# Nanobody edits against the His-Xaa-Ser system protein HxsD

Target, HxsD from Pseudomonadota: MLIKDNILVEKLNHTTKNISIKVELCFKLNQSDITLEFSYIPDKFKLIQSSIPAYLAELTKSEKFDLENLSARVIEDLYDIAVPKYITATLSEKNEDIATSITTSKNQPKFKI

Starting nanobody (both chains numbered sequentially): QVQLVQSGGGLVQAGGSLRLSCAASVRIDDLFFMGWYRQAPGKQRELVADIFFNGRTKYADSGKGRFTISRDNAKNTVYLQMNRLKPEDTAVYYCHAGEGGRPEDAAWGQGTQVTVSS

Here is the predicted structure of the unmutated complex.
């Protein structure tokens, strides 16, 4: 099956409109420490945050990535599974003297900020 | 709590077609996914096809190009059209559905036998 199928969701209880959910986690890519931070406004389904580490582990084990390609893949997969109104994700890497971050975003065509 | 009632299935000659149906006890608009697994004798249960709330579909390689999953929201029913059936498609077919993506929380139908004779 597709690696993005490890991303799990649950039904959003619809009493609160346009809540923004922020998730931050750390993992290894090519022996470097990477921070993923993403924020999204759910539509029908909320991401089960505890499923994201397993998704990242399988993804980075099965395929080779640089930071840019990983960023593009992660936002596409999160969007394809949960179809939030809006999502933004930032991947960050820090070495001795340099910190690099890459931010991507995606929204439903009809979403207005 | 979601109940799934399957219909269709039976015996068919190789090259034939069958259509399976699965009716849900809740509005399928409220489900994250519905679909089918199958289990052949002596084998583990394997995915056949899923359809998701947004219309996205997922097919196992074994039936790709021959099987089509679709839904009718008005009837709370999902269909699996199986064309050009082969003896290796012989299995018990199980409908499944979930309000979320957790596999352990999925509801399952009762199963229906599909037998493809050569």
């Amino acid at each position: 099956m597709l690696i993005k199928d490890n991303i799990l969701v649950e039904k959003l209880n619809h009493t609160t409109k346009n809540i923004s959910i922020k998730v931050e986690l750390c993992f290894k890519l090519n022996q470097s420490d990477i921070t993923l931070e993403f924020s999204y406004i759910p539509d029908k389904f909320k991401l089960i945050q505890s499923s994201i580490p397993a998704y990242l582990a399988e993804l980075t084990k099965s395929e080779k990535f640089d930071l840019e390609n990983l960023s593009a893949r992660v936002i596409e997969d999160l969007y394809d599974i949960a179809v939030p109104k809006y999502i933004t994700a930032t991947l960050s890497e820090k070495n001795e003297d340099i910190a690099t971050s890459i931010t991507t975003s995606k929204n439903q065509p009809k979403f207005k900020i | 709590q979601v109940q799934l009632v399957q219909s269709g299935g039976g015996l068919v000659q190789a090259g034939g077609s069958l259509r399976l149906s699965c009716a849900a006890s809740v509005r399928i608009d409220d489900l994250f996914f519905m679909g089918w697994y199958r289990q052949a004798p002596g084998k583990q249960r394997e995915l056949v096809a899923d359809i998701f709330f947004n219309g996205r579909t997922k097919y196992a390689d074994s039936g790709k190009g021959r099987f089509t999953i679709s839904r009718d929201n008005a009837k709370n029913t999902v269909y699996l059209q199986m064309n050009r059936l082969k003896p290796e498609d012989t299995a018990v077919y199980y409908c499944h559905a979930g309000e979320g993506g957790r596999p352990e929380d999925a509801a399952w139908g009762q199963g229906t036998q599909v037998t493809v004779s050569s």

All structures and outcomes described here were computed, and none was measured experimentally.

## F53D

The binder's F53, in CDR2, rested against target F45 and V83. The F53D variant's predicted affinity decreased sharply, and the starting sequence remained the working design. The variant could not be placed reliably on the target, probably because a charged carboxylate was a poor partner for these hydrophobic side chains.

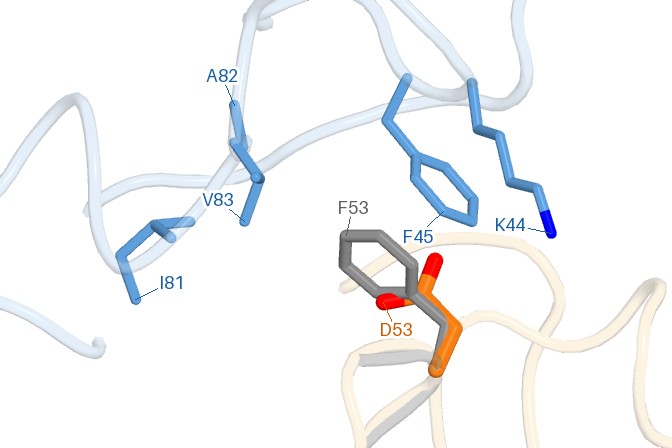
F53D laid onto the earlier design's pose near target F45 and V83, with the old side chain gray, the new one orange and target residues blue. Here and below, any dashes link polar atoms that lie close in one sampled model; the description keeps to bonds found in a majority of the models.

## G101S

In CDR3, G101 formed a backbone-to-backbone hydrogen bond with target V9. With G101S, the binder was predicted to grip better, and this became the working design. Serine kept that bond, added another to the V9 backbone and lay against target L8 and V9. Elsewhere, binder N54 gained a hydrogen bond to the target's D80 backbone, and binder E99 met target K11. A small hydroxyl side chain likely secured the loop along the target strand.

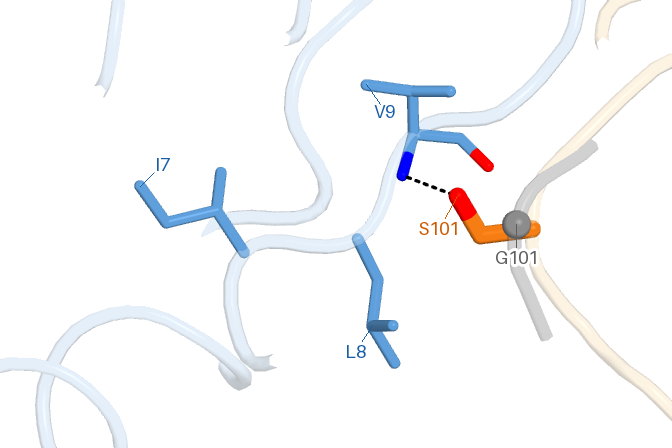
G101S beside target I7, L8 and V9.

## F33E

The binder's F33, in CDR1, had no persistent target contact. In the presence of F33E, predicted binding appeared unaffected, and the edit was not kept. Glutamate also found no partner, which may explain why so different a side chain was tolerated.

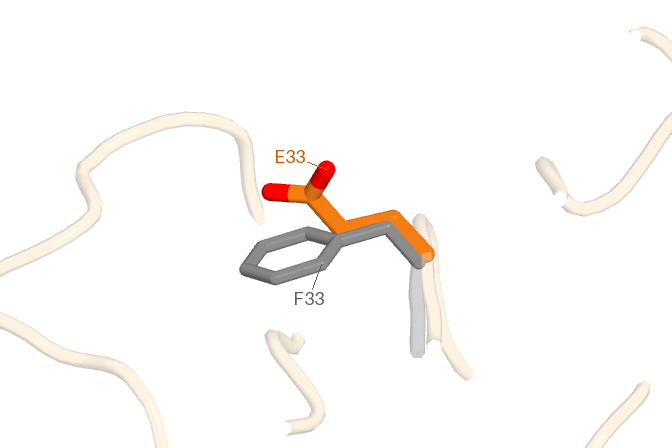
F33E, with no target residue close enough to be drawn.

## F53W

This edit enlarged the binder ring that lay against target F45 and V83. The variant's modelled grip loosened, so F53 stayed. Tryptophan kept both partners and also reached target K44 and A82. The broader contact brought no benefit, perhaps because the larger ring fitted the patch less well.

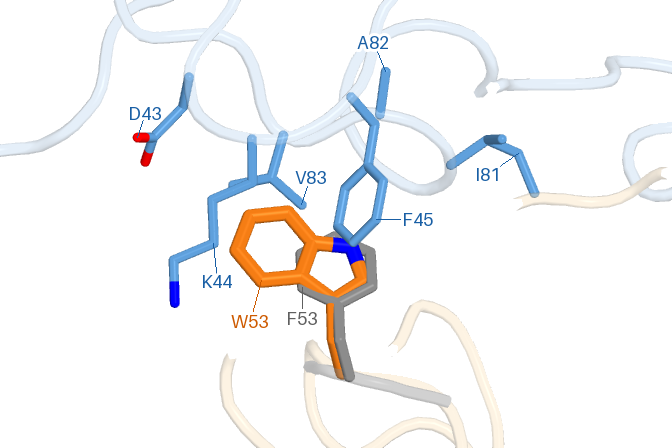
F53W among target K44, F45, A82 and V83.

## D29G

The binder's D29, in CDR1, hydrogen-bonded to target K44 through its backbone. The D29G variant's predicted affinity was maintained, and the working design was unchanged. Glycine made the same bond, suggesting that the acidic side chain contributed little.

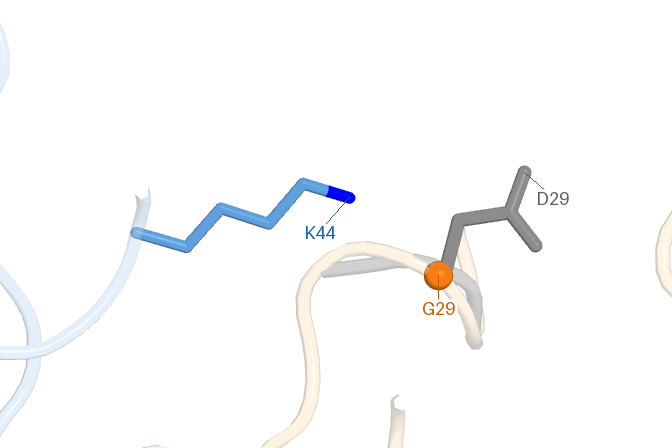
D29G near target K44.

## S101T

The binder's S101 touched target L8 and V9 and hydrogen-bonded to the V9 backbone. With S101T, the binder was predicted to grip worse, and serine was retained. Threonine preserved the hydrogen bonds and the L8 contact but no longer nestled against V9, while binder R102 lost target I48. The extra methyl group may have shifted a closely fitted loop.

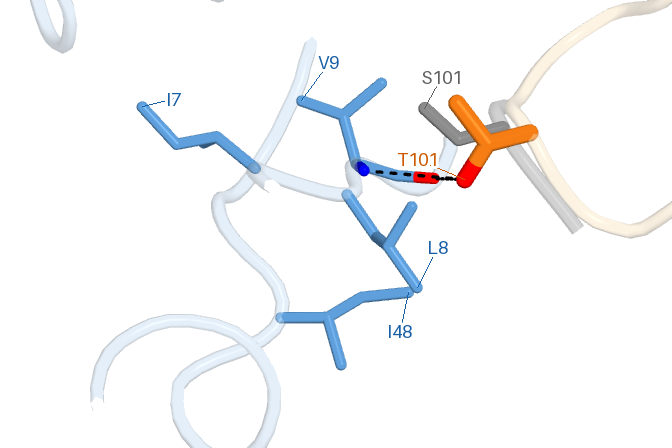
S101T with target L8, V9 and I48.

## F53I

Here a branched aliphatic side chain replaced the binder ring contacting target F45 and V83. Modelled binding appeared diminished, and the edit was dropped. Isoleucine reached only F45. Binder F32 gained contact with target I81, but binder K58 lost its salt bridge to target D5. Hydrophobicity alone seemed insufficient without phenylalanine's shape.

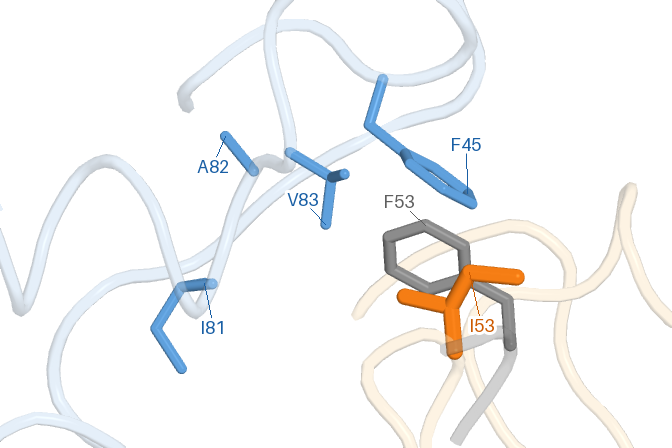
F53I near target F45 and V83.

## D30W

In CDR1, the binder's D30 only grazed target K44 and F45. The D30W variant's predicted grip loosened, so aspartate stayed. Tryptophan merely brushed F45. A large hydrophobic group probably had little to bury itself against at this edge of the interface.

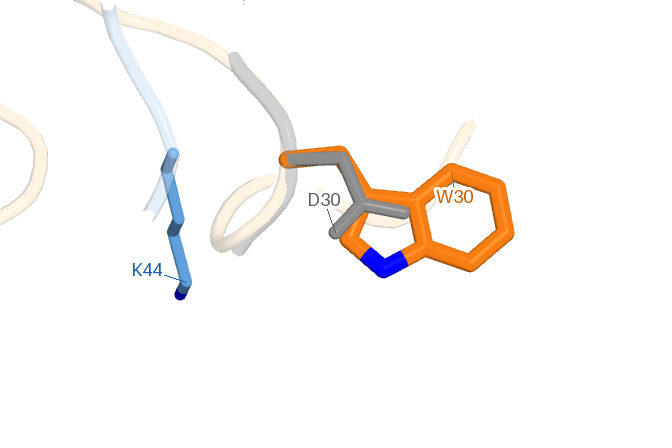
D30W near target K44.

## D30M

Methionine offered a more flexible replacement for binder D30, on the fringe of target K44 and F45. The variant's predicted affinity decreased, and it was set aside. The same faint contacts persisted and did not explain the decline, although both hydrophobic replacements were consistent with a preference for polarity.

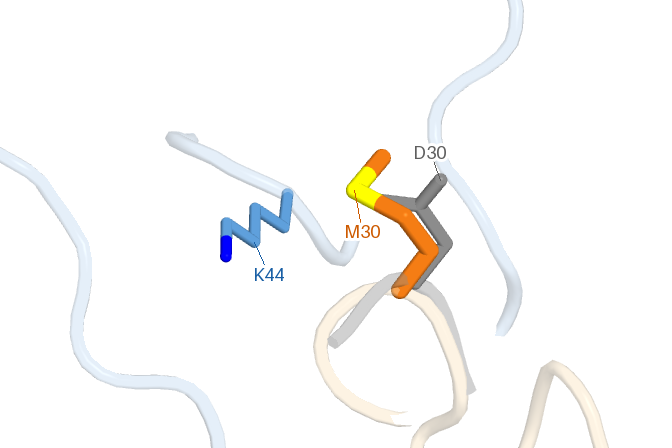
D30M near target K44.

## G100Y

The binder's G100, in CDR3, lightly touched target V9, E10 and K11. With G100Y, the binder was predicted to grip far worse, and glycine was retained. No dependable bound arrangement emerged. The ring may have lacked room beside the target strand, or the loop may have needed glycine's backbone flexibility.

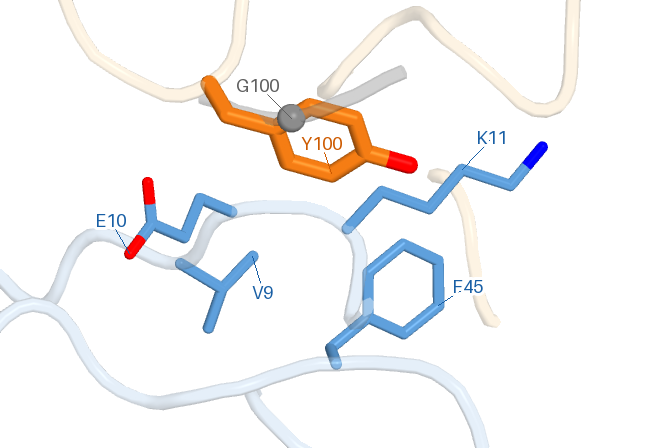
G100Y with target V9, E10, K11 and F45.

## F32Y

In CDR1, the binder's F32 sat against target V9 and F45. In the presence of F32Y, predicted binding appeared enhanced, and the working design now carried G101S + F32Y. Tyrosine kept both contacts and added a hydrogen bond to the backbone of target I81, though binder S101 lost touch with target L8. The hydroxyl likely supplied a polar anchor without sacrificing aromatic packing.

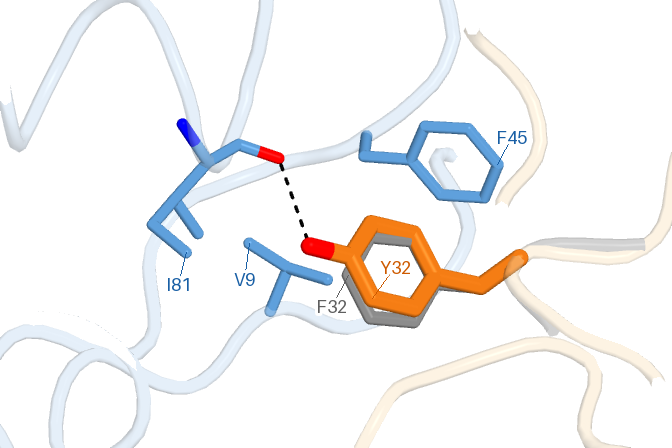
F32Y among target V9, F45 and I81.

## F53W with Y32 present

In the updated working design, binder F53 still contacted target F45 and V83. The F53W variant's predicted grip loosened again, and the edit was not adopted. Tryptophan touched target K44, F45 and V83, but this time not A82. The repeated result suggested a poorer ring fit regardless of whether binder position 32 held phenylalanine or tyrosine.

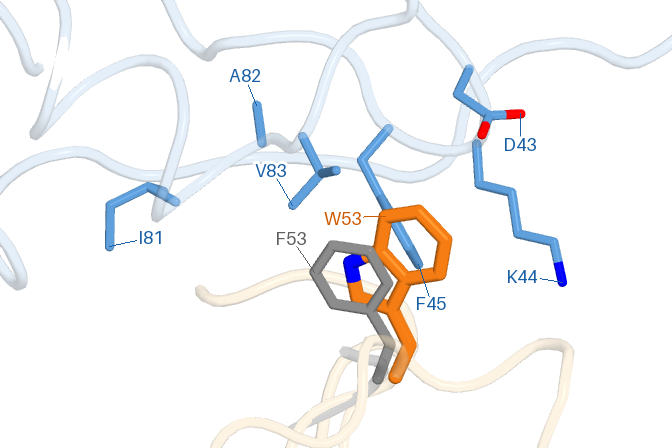
F53W beside target K44, F45, A82 and V83.

## F53L

This edit placed leucine where the binder's phenylalanine met target F45 and V83. Predicted affinity decreased greatly, and F53 was kept. Leucine retained both partners. In addition, binder D30 formed a salt bridge with target K44, binder Y32 touched target I81, and binder S101 regained target L8. These contacts did not account for the large decline, though the loss of aromatic packing against F45 may have contributed.

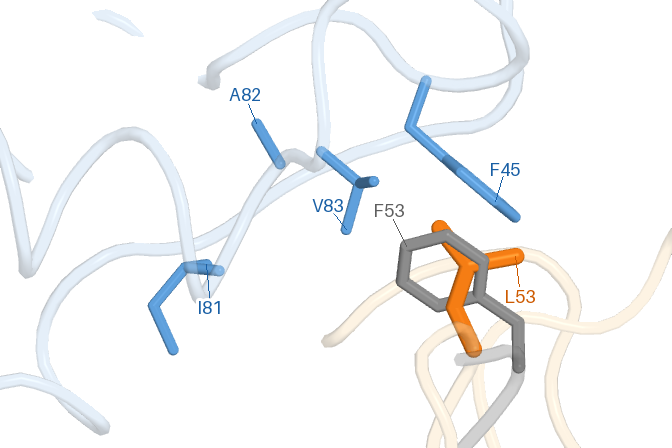
F53L near target F45, I81 and V83.

## D30Q

In the working design, binder D30 made only glancing contact with target K11 and F45. With D30Q, the binder was predicted to grip about the same, and the edit was not carried forward. Glutamine just skimmed F45. Taken with the tryptophan and methionine results, this suggested that polarity mattered more here than negative charge.

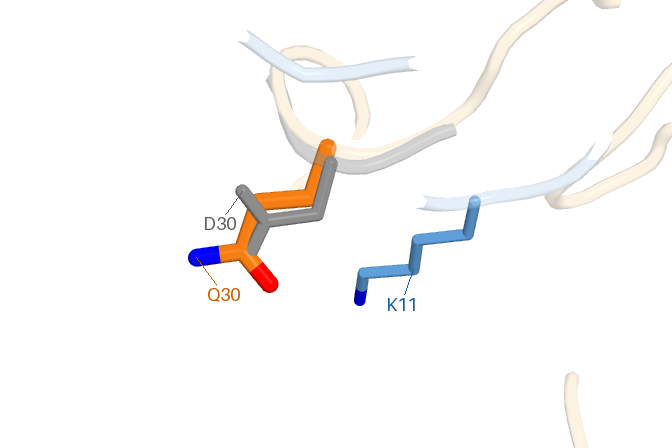
D30Q near target K11.

## F53A

Alanine removed the binder ring spanning target F45 and V83. Computed binding appeared diminished, and the working design stood. A53 touched only F45, binder N54 lost target V83, and binder K58 lost its salt bridge to target D5. A new salt bridge from binder D30 to target K44 and renewed contact between binder S101 and target L8 did not compensate. The ring probably helped seat CDR2 as a whole.

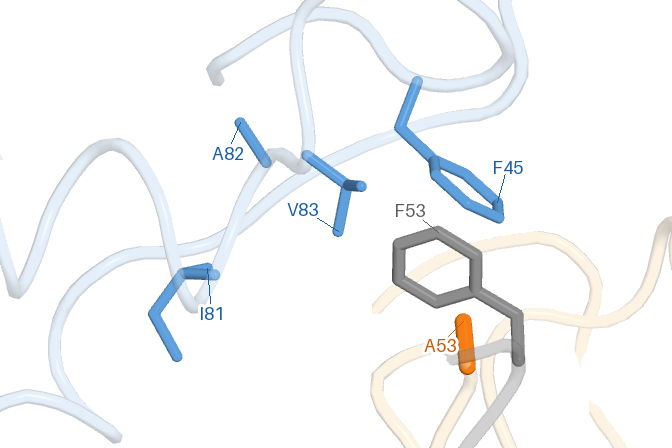
F53A near target F45 and V83.

## R102K

The binder's R102, in CDR3, formed a salt bridge with target E10 and leaned on target I48. The R102K variant's predicted grip neither tightened nor loosened, and arginine stayed. Lysine kept the I48 contact without the salt bridge, implying that the charge pair added little and that either long side chain could cover I48.

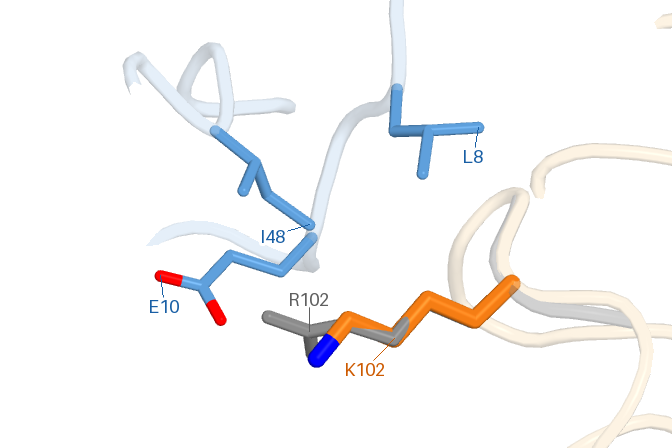
R102K with target L8, E10 and I48.

## D29S

Serine replaced binder D29, whose backbone hydrogen-bonded to target K44. Predicted affinity was maintained, and the edit was not taken up. The bond survived, as it had with glycine, again pointing to a role for the main chain rather than the side chain.

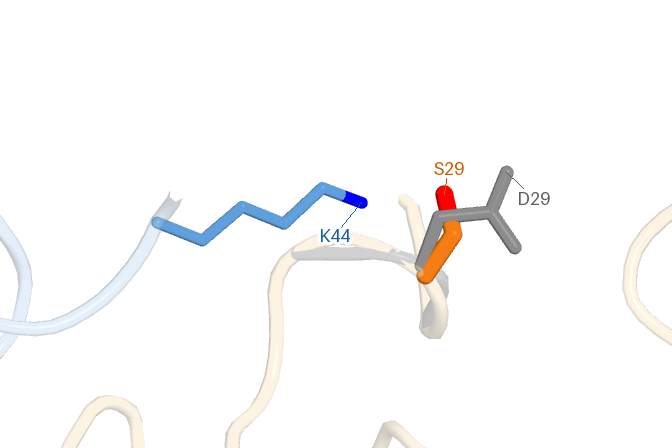
D29S near target K44.

## K58R

In CDR2, the binder's K58 formed a salt bridge with target D5. With K58R, the binder was predicted to grip better, and the edit joined the working design. Arginine kept the salt bridge and also pressed against target M1 and D5, while binder R56 gained contact with target K4. The broad guanidinium group likely added packing surface while preserving the charge pair.

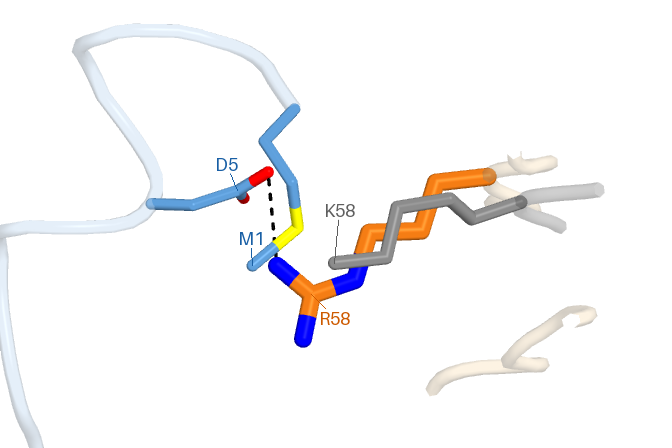
K58R beside target M1 and D5.

## G100R

This edit introduced a long, positive side chain at binder G100, which skirted target V9, E10 and K11. Predicted binding appeared greatly diminished, and glycine was retained. Arginine lay against E10 without forming a salt bridge, while binder R56 lost its packing with target K4 and binder R102 lost target I48. As with tyrosine, added bulk or reduced flexibility probably disturbed the loop's fit.

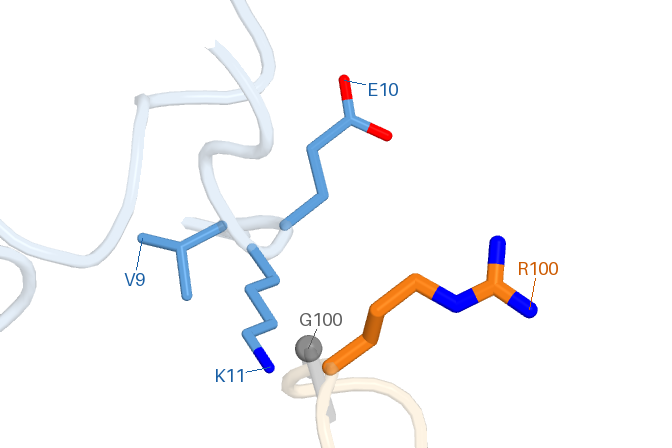
G100R beside target V9, E10 and K11.

## Final design and target preferences

The best design combined F32Y + G101S + K58R. It was predicted to bind far better than the starting nanobody, with a confidently modelled interface.

Final sequence: QVQLVQSGGGLVQAGGSLRLSCAASVRIDDLYFMGWYRQAPGKQRELVADIFFNGRTRYADSGKGRFTISRDNAKNTVYLQMNRLKPEDTAVYYCHAGEGSRPEDAAWGQGTQVTVSS

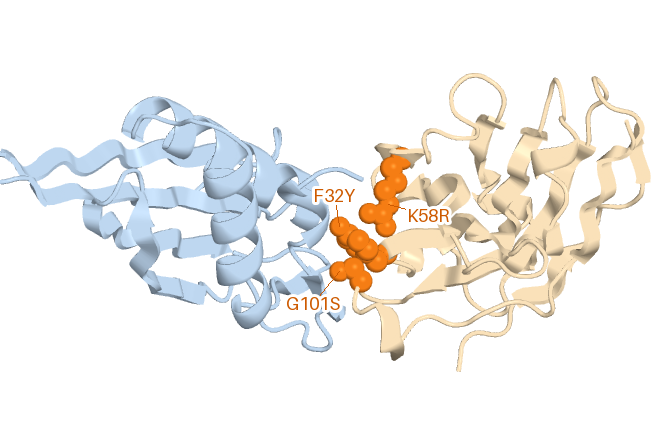
The final complex, with the target pale blue, the binder pale orange and the side chains changed by F32Y + G101S + K58R as orange spheres.

The predictions favored aromatic side chains around target F45. At binder position 32, tyrosine covered target V9 and F45 and hydrogen-bonded to the I81 backbone. At binder position 53, phenylalanine spanned target F45 and V83, with binder N54 also touching V83.

Target D5 was paired with positive charge from binder R56 and R58, and arginine was favored over lysine at position 58. Along the target strand, the predictions favored glycine at binder position 100 and serine at 101, hydrogen-bonded to the V9 backbone. On either side, binder E99 formed a salt bridge with target K11, although it was never varied, and either arginine or lysine at binder position 102 covered target I48.

Binder position 29 accepted glycine or serine, position 30 glutamine and position 33 glutamate, all without predicted gain. The predictions argued against large side chains at position 100, branching at 101, hydrophobic residues at 30 and every tested replacement of F53, even those that added contacts.